Reading mutations in a minibinder against a Streptomyces Fic family toxin

The target is the toxin component of a Fic family toxin-antitoxin system, possibly a single domain of it: MTAQNLLALAGELPGDPACEDLSKLDAVLARPCARYLGREVCGTDWLKAAAMLETAVRLRPLEKHNDLFAWVIARVFLDMNGHWLDAPPEAALDLVSDSRHGRVTVPQIAARLRKWAAG

The starting binder has 68 residues: MKKYFKILRILLKIFKKIMNEEFEDAYDEYEDKIDSDDADDPNSPVYKLKYIMFKTFNELMDILRKLL

Predicted structure:
Amino acid sequence: MTAQNLLALAGELPGDPACEDLSKLDAVLARPCARYLGREVCGTDWLKAAAMLETAVRLRPLEKHNDLFAWVIARVFLDMNGHWLDAPPEAALDLVSDSRHGRVTVPQIAARLRKWAAG
Amino acid sequence: MKKYFKILRILLKIFKKIMNEEFEDAYDEYEDKIDSDDADDPNSPVYKLKYIMFKTFNELMDILRKLL
């Protein structure tokens, strides 16, 4: 997944929201590759998707629809990596809301996403 | 991978068209609040609009899987 792909997805959201700061998209894409003391911080696809979702809702790279964008990013990333989610819309809304308010950590976001994995 | 994003973008264009045509009045009224705390209240009109957006996107992901 590249910054060009994320910009293309953002352009298809309602209202075609502008990306006002491209460095924020770079930060979203950098989170899954983060390393600490030579160790990969996000060791699973679930942790990687969760990190990107959290970063998108917190940094708000778009003019509008950052909650939807965060959900789109996470779903597309997991789908591209062979993970299908069966998440009720209200559960997805609760997740992005909790993430935006800092009520859940990246591992807790990942646990919710993994809970919705089908198969 | 290029086929995946090509199909996804087509589906998202349909999503955007649905939002613009079937929910135009609601979207115009509540778009400034779509990422606000008001959108967290399940009883609010802006939450209901956001719910429809998330639900419709999830349905388009189901369609994407069938096309791939």

The binder lays two helices and their connecting loop across a largely helical site. There the target offers nonpolar side chains, including Leu68, Trp71, Val76 and Leu93, among charged ones such as Glu12, Lys64 and Asp79. All structures and binding effects described here are computed predictions, not measurements.

Each mutant is built on the best design so far, called the parent, and compared with it. Mutations always belong to the binder, and the residues they contact belong to the target.

1. Problem: Lys13 and Glu31 form salt bridges with the target's Glu12 and Lys64, while Phe57 and Met61 flank its Arg75. Is Lys13Arg/Glu31Gly/Phe57Trp/Met61Phe predicted to bind worse than the parent? Solution: Yes, worse. Trp57 shifts from the target's Trp71 and Arg75 toward Leu13 and Leu68, and Phe61 reaches Val76. Both salt bridges vanish, which the new packing may not repay.

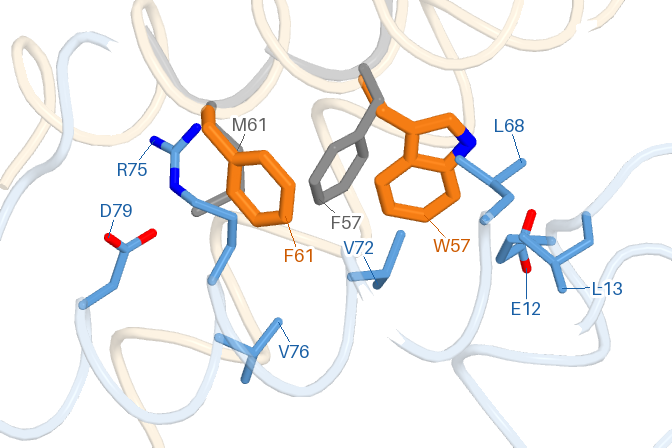
Phe57Trp and Met61Phe near the target's Leu68, Val72 and Arg75, with old side chains gray, new ones orange and target residues blue. These views use one predicted model apiece and draw its polar contacts as dashes; some don't hold up in repeat predictions, and the text doesn't count them.

2. Problem: Phe5 rests on the target's Leu9, Val76 and Met80, Glu31 pairs with Lys64, and Ile34 and Met53 touch His65. Does Phe5Trp/Glu31Ser/Ile34Val/Met53Ile weaken predicted binding? Solution: No, it is about unchanged, and the parent stays. Trp5 and Val34 keep the old partners, Ser31 hydrogen-bonds to Lys64, and Ile53 moves to the target's Leu68. Gains and losses may cancel.

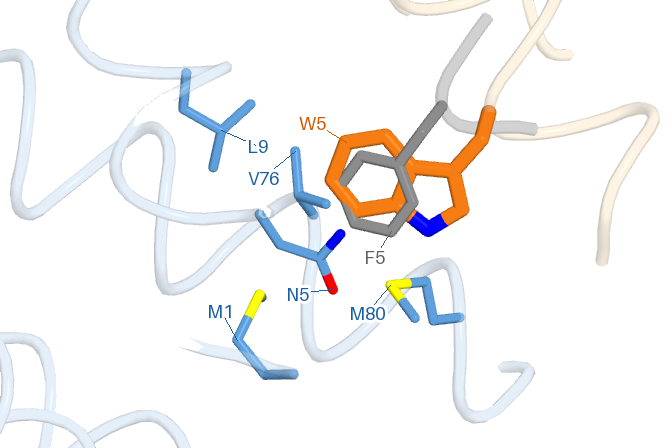
Phe5Trp beside the target's Leu9, Val76 and Met80.

3. Problem: Lys16 bonds to the target's Gly11 backbone and Glu12, and Arg65 pairs with Asp79. Does Lys16Gly/Arg65Lys represent a predicted improvement? Solution: No, it is neither better nor worse, and is set aside. Gly16 only grazes Glu12, and Lys65 keeps just its packing on Trp84. The lost salt bridges seem dispensable, perhaps because water competes for these charges.

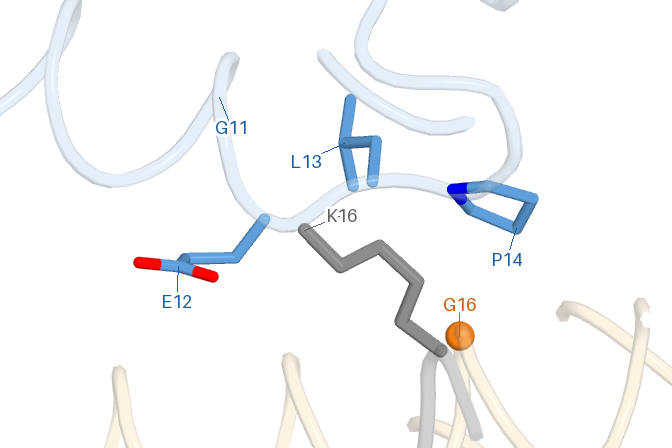
Lys16Gly beside the target's Gly11, Glu12 and Leu13.

4. Problem: In the first helix, Arg9 touches the target's Ala8 and pairs with Glu12, while Met19 lies on Pro14. Might Arg9Leu/Met19Ile make a weaker binder in the model? Solution: A stronger one, in fact, and it becomes the parent. The binder's Leu9 packs on the target's Ala8 and Leu9, and Ile19 keeps Pro14. Nonpolar contact may suit this patch better than a salt bridge.

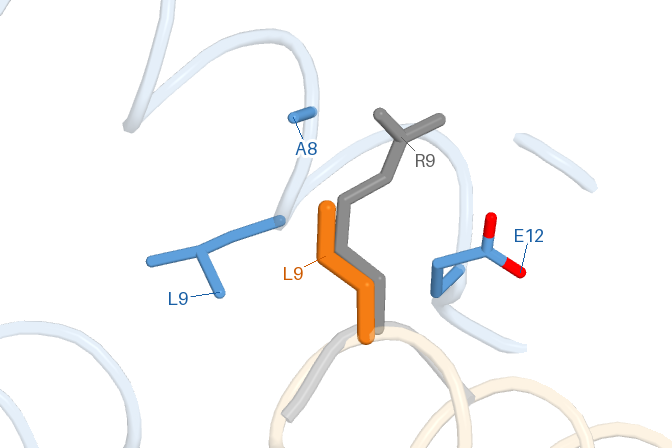
Arg9Leu beside the target's Ala8, Leu9 and Glu12.

5. Problem: Phe5 now touches the target's Asn5 and Leu9, and Glu31 still pairs with Lys64. Does Phe5Trp/Glu31Ser improve the modelled fit? Solution: Yes, predicted binding improves, and both mutations are kept. The larger Trp5 also reaches Val76 and Met80, plausibly restoring packing this parent had lost, while Ser31 hydrogen-bonds to Lys64. The same pair appeared in mutant 2 without benefit, so context matters.

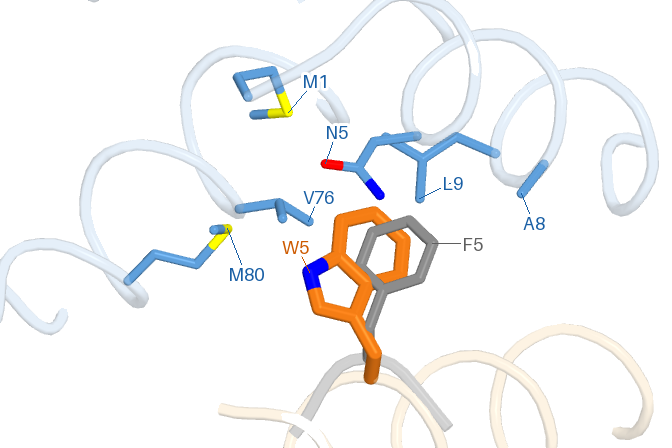
Phe5Trp among the target's Asn5, Leu9, Val76 and Met80.

6. Problem: Asn20 skims the target's Pro14 and Gly15, and Asn58, in the second helix, hydrogen-bonds to Trp71, Arg75 and the Ala87 backbone. Is Asn20Ala/Asn58Phe a predicted help, a hindrance or neither? Solution: A help, giving a new parent. Ala20 makes no lasting contact, while Phe58 nestles against Trp71, Ala87, Pro88, Pro89 and Ala92. Burying a ring among these nonpolar groups probably outweighs the hydrogen bonds, though the mutations are not separated.

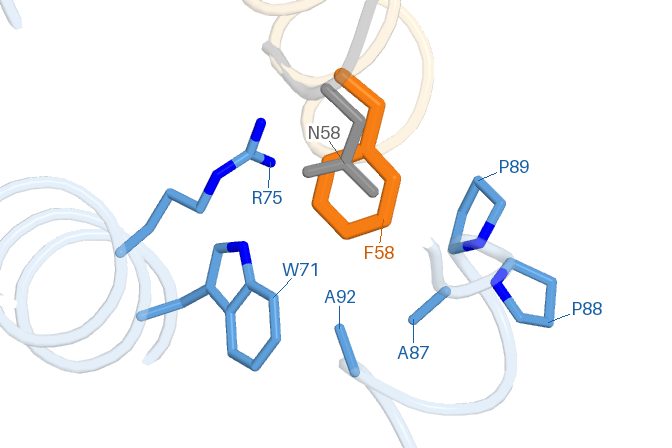
Asn58Phe among the target's Trp71, Pro88, Pro89 and Ala92.

7. Problem: Tyr27 both packs against and hydrogen-bonds to the target's Pro14 and His65, and Lys55 touches Pro89. Is Tyr27Glu/Lys55Ser expected to bind worse than the parent? Solution: Yes, worse. Ser55 still touches Pro89, but Glu27 keeps only a hydrogen bond to His65. The missing ring, which spanned two target loops, is the likelier cause.

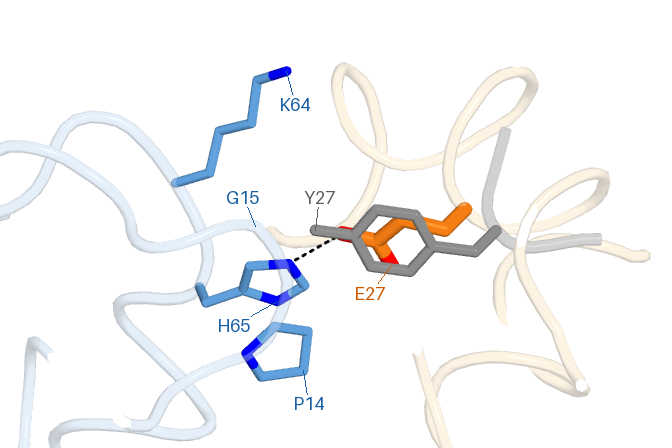
Tyr27Glu near the target's Pro14 and His65.

8. Problem: Tyr27 spans those loops, Asp32 and Asp40 pair with the target's Lys64 and Arg100, and Phe54 sits among Leu68, Trp71 and Leu93. Does Tyr27Ala/Asp32Tyr/Asp40Tyr/Phe54Met weaken predicted binding? Solution: Yes, greatly. Met54 stays in its pocket and Tyr40 finds new partners, including Asp67 and His101, but Ala27 and Tyr32 lose touch with the target. Losing the ring at 27 and both salt bridges probably adds up.

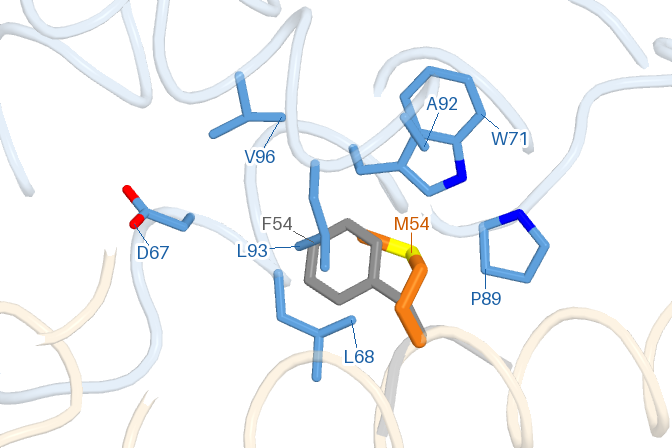
Phe54Met among the target's Leu68, Trp71 and Leu93.

9. Problem: In the binder's loop, Asp32 pairs with the target's Lys64 and Ile34 leans on His65. Does Asp32Tyr/Ile34Ser represent an improvement in computed binding? Solution: No, a regression. Tyr32 packs on Glu63 and Lys64, and Ser34 hydrogen-bonds to His65. However, the salt bridge to Lys64 goes, as does the one from the binder's Asp35 to Arg60, suggesting that charge pairing matters in this loop.

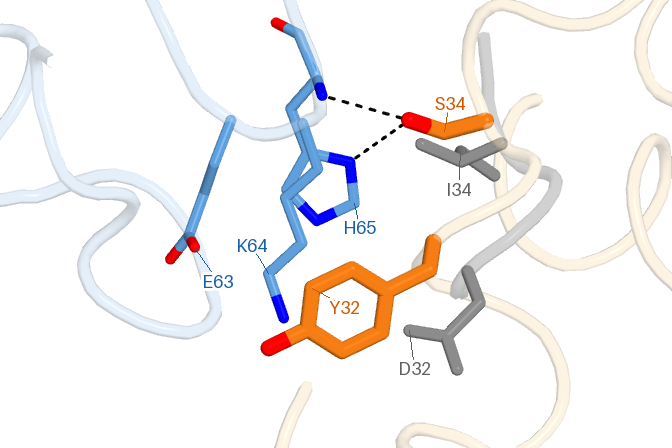
Ile34Ser and Asp32Tyr beside the target's Glu63, Lys64 and His65.

10. Problem: Met1 touches the target's Met80, and Ser31 hydrogen-bonds to Lys64. Could Met1Phe/Ser31Trp make a weaker binder in the model? Solution: Yes, a much weaker one. Phe1 keeps Met80, while Trp31 lies against Glu63 and Lys64. The binder's Asp32 loses its salt bridge and Asp35 a backbone hydrogen bond, so the bulky ring may disturb the loop's polar contacts.

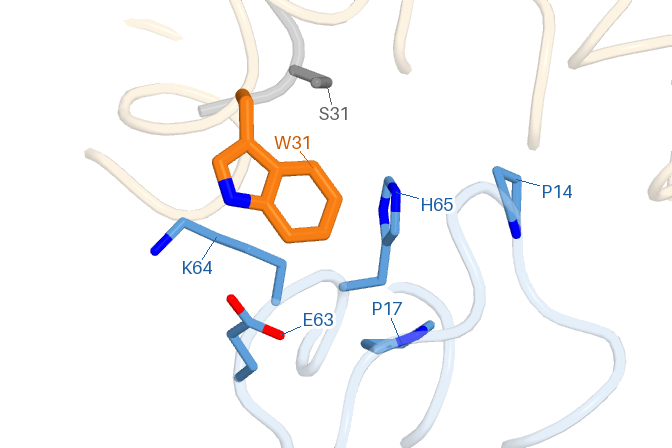
Ser31Trp near the target's Glu63, Lys64 and His65.

11. Problem: Asp40 and Lys50 pair with the target's Arg100 and Asp67, Phe54 fills the pocket by Trp71, and Lys55 touches Pro89. Does Asp40Leu/Lys50Phe/Phe54Tyr/Lys55Trp improve the modelled fit? Solution: No, predicted binding worsens sharply. Leu40 and Phe50 pack on Leu93 without their salt bridges, Trp55 keeps Pro89, and Tyr54 contacts only the target's Leu68. Its hydroxyl may suit the nonpolar pocket poorly, but the blame cannot be divided.

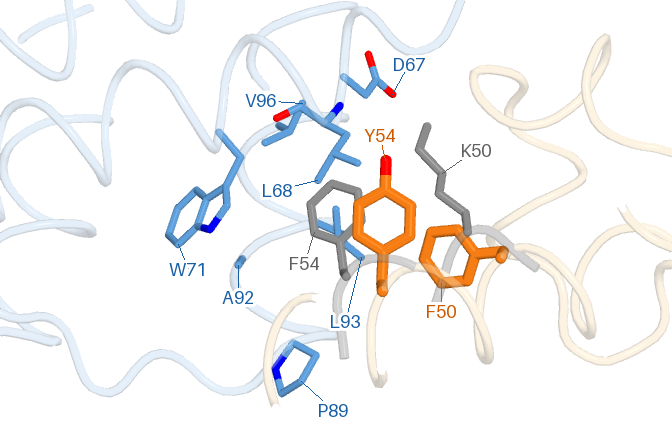
Phe54Tyr and Lys50Phe near the target's Asp67, Leu68, Trp71 and Leu93.

12. Problem: Asp25 has no regular partner, and Ser36 only brushes the target's Arg100. What is the predicted verdict on Asp25Glu/Ser36Thr? Solution: Neither help nor hindrance, so the parent stays. Glu25 and Thr36 remain just as peripheral, as might be expected of conservative changes away from the main contacts.

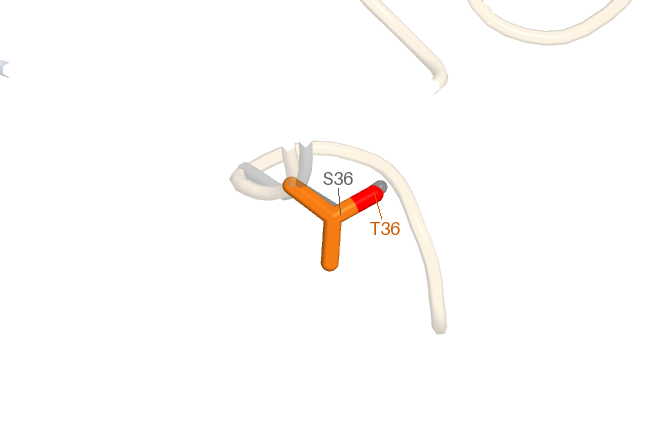
Ser36Thr, with no target residue close enough to draw.

13. Problem: Asp37 bonds to the target's Arg100 and His101, and Phe54 packs on Leu68, Trp71, Ala92 and Leu93. Is Asp37Glu/Phe54Leu predicted to bind worse than the parent? Solution: No, about the same, and it is not adopted. Glu37 keeps His101, and Leu54 touches Trp71, Pro89 and Leu93. The pocket apparently accepts a nonpolar side chain without a ring.

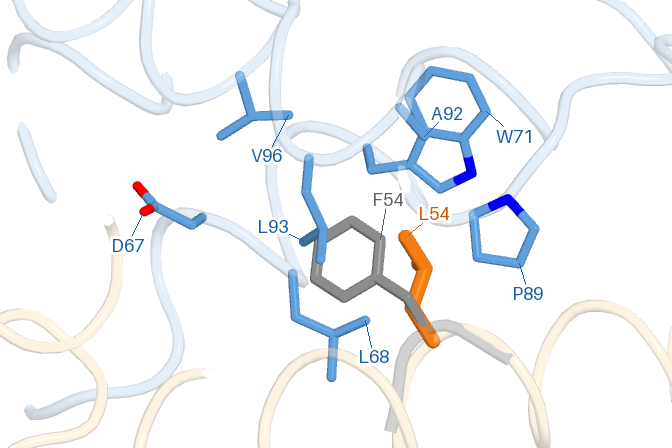
Phe54Leu among the target's Trp71, Pro89 and Leu93.

14. Problem: The binder's Leu9 now only grazes the target's Ala8 and Glu12, Ser36 brushes Arg100, and Asp25 and Asp38 lack partners. Does Leu9Met/Asp25Glu/Ser36Thr/Asp38Glu weaken predicted binding? Solution: No, it strengthens it, and all four carry forward. Mutant 12 points to Met9 or Glu38 as the difference, but neither makes a firm contact, so the contacts leave the gain unexplained.

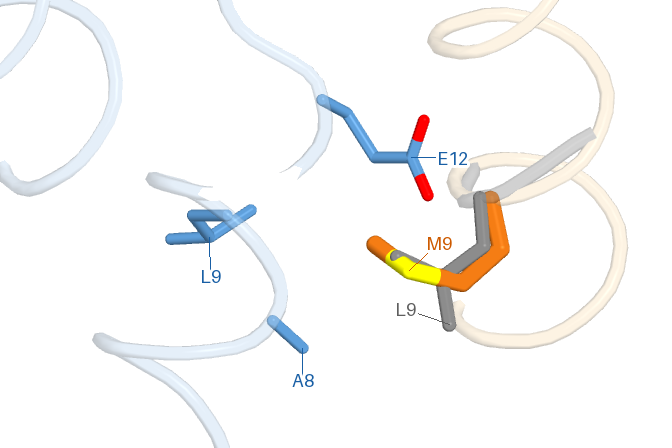
Leu9Met near the target's Ala8, Leu9 and Glu12.

15. Problem: Tyr4 hydrogen-bonds to the target's Asp79 and packs on Met80, while Thr36 skims Arg100. Does Tyr4Arg/Thr36Asp represent a predicted improvement? Solution: No, a step back. Arg4 forms a salt bridge with Asp79 but leaves Met80, and Asp36 stays marginal. Tyrosine's combination of packing and hydrogen bonding probably serves better than charge here.

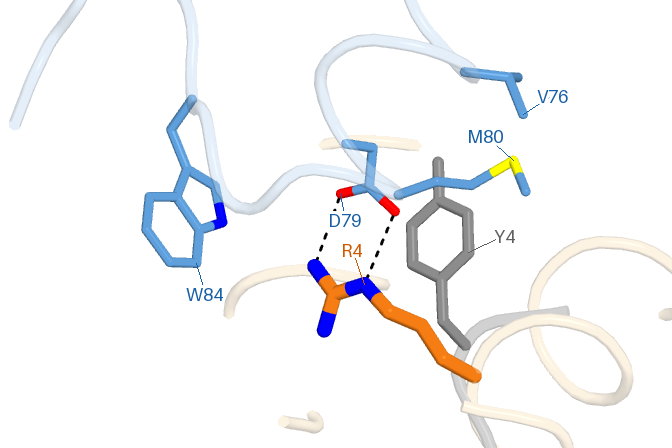
Tyr4Arg beside the target's Asp79 and Met80.

16. Problem: Met53 touches the target's Pro14 and His65, and Lys55 its Pro89, while the binder's Ala39 and Leu68 have no steady partners. Might Ala39Gly/Met53Ile/Lys55Ser/Leu68Gln be a weaker binder in the model? Solution: It is stronger, and becomes the parent. Ile53 moves onto the target's Leu68, Ser55 keeps Pro89, Gly39 stays free, and both Gln68 and the binder's Tyr4 reach Trp84. The new packing may help, though no single mutation can claim the gain.

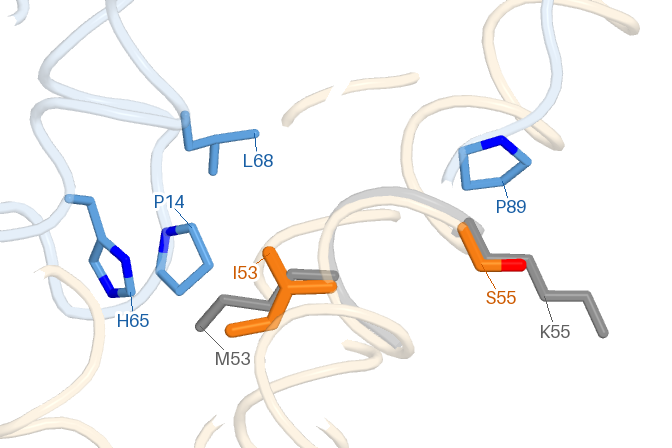
Met53Ile and Lys55Ser near the target's Pro14, Leu68 and Pro89.

17. Problem: Tyr27 holds the target's Pro14, Gly15 and His65, and Phe57 covers Trp71, Val72 and Arg75. Does Tyr27Gln/Phe57Val improve the modelled fit? Solution: No, predicted binding worsens. Gln27 hardly reaches Pro14 and Gly15, and Val57 merely grazes the target's Leu68. Both replacements seem too small to cover what the rings did.

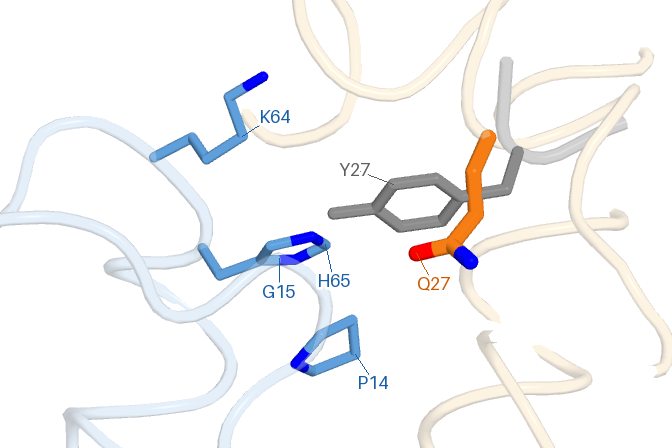
Tyr27Gln near the target's Pro14, Gly15 and His65.

18. Problem: Lys16 pairs with the target's Glu12, Ser31 and Tyr51 hydrogen-bond to Lys64 and Glu90, and Phe58 sits between Trp71 and Pro89. Is Lys16Leu/Ser31Glu/Tyr51Lys/Phe58Asn a predicted help, a hindrance or neither? Solution: A severe hindrance. Leu16 packs without its salt bridge, Glu31 and Lys51 gain salt bridges, and Asn58 trades packing for hydrogen bonds to Trp71 and Arg75. Read alongside mutant 6, the lost ring is the leading suspect.

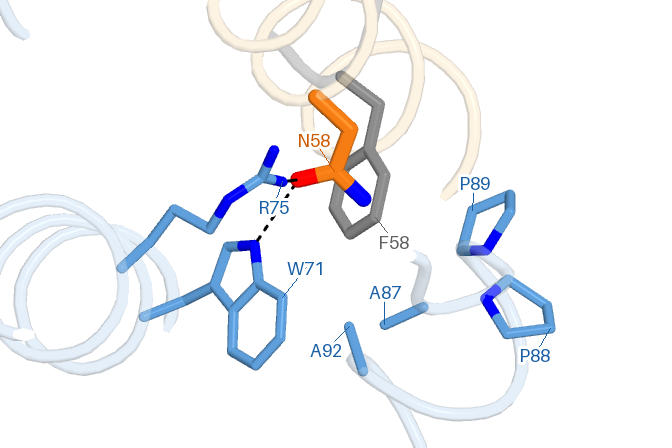
Phe58Asn among the target's Trp71, Arg75 and Pro89.

The best design is mutant 16, which is predicted to bind far better than the start, with a confidently modelled interface: MKKYWKILMILLKIFKKIIAEEFEEAYDEYSDKIDTDEGDDPNSPVYKLKYIIFSTFFELMDILRKLQ

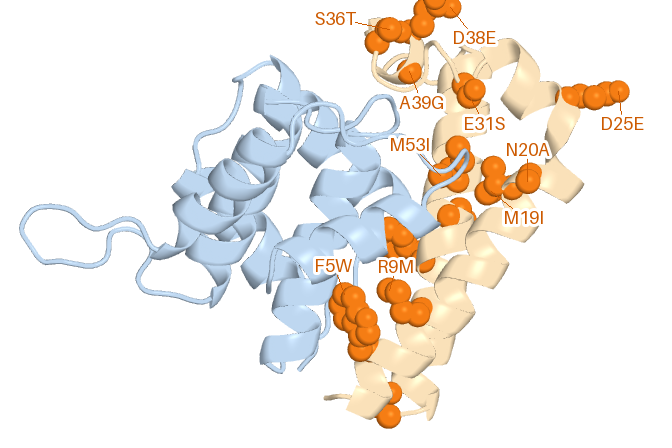
The final complex, with the target pale blue, the binder pale orange and side chains that differ from the start as orange spheres.

For this target, the predictions favor a nonpolar core around its Trp71. That means phenylalanine at binder positions 57 and 58, and phenylalanine or leucine at 54. They also favor Trp5 over the target's Leu9 and Met80, an uncharged, nonpolar residue at binder position 9, and tyrosines at 4 and 27, where a ring can pack while its hydroxyl hydrogen-bonds.

Around the target's Arg60, Lys64, Asp67 and Arg100, the predictions favor polar partners: the binder's Ser31, Asp32, Asp35, Asp40 and Lys50. They weigh against bulky rings in that loop, a hydroxyl at binder position 54, and shrinking the rings at 27, 57 or 58. Since every mutant combines several changes, these preferences remain inferences about groups of mutations.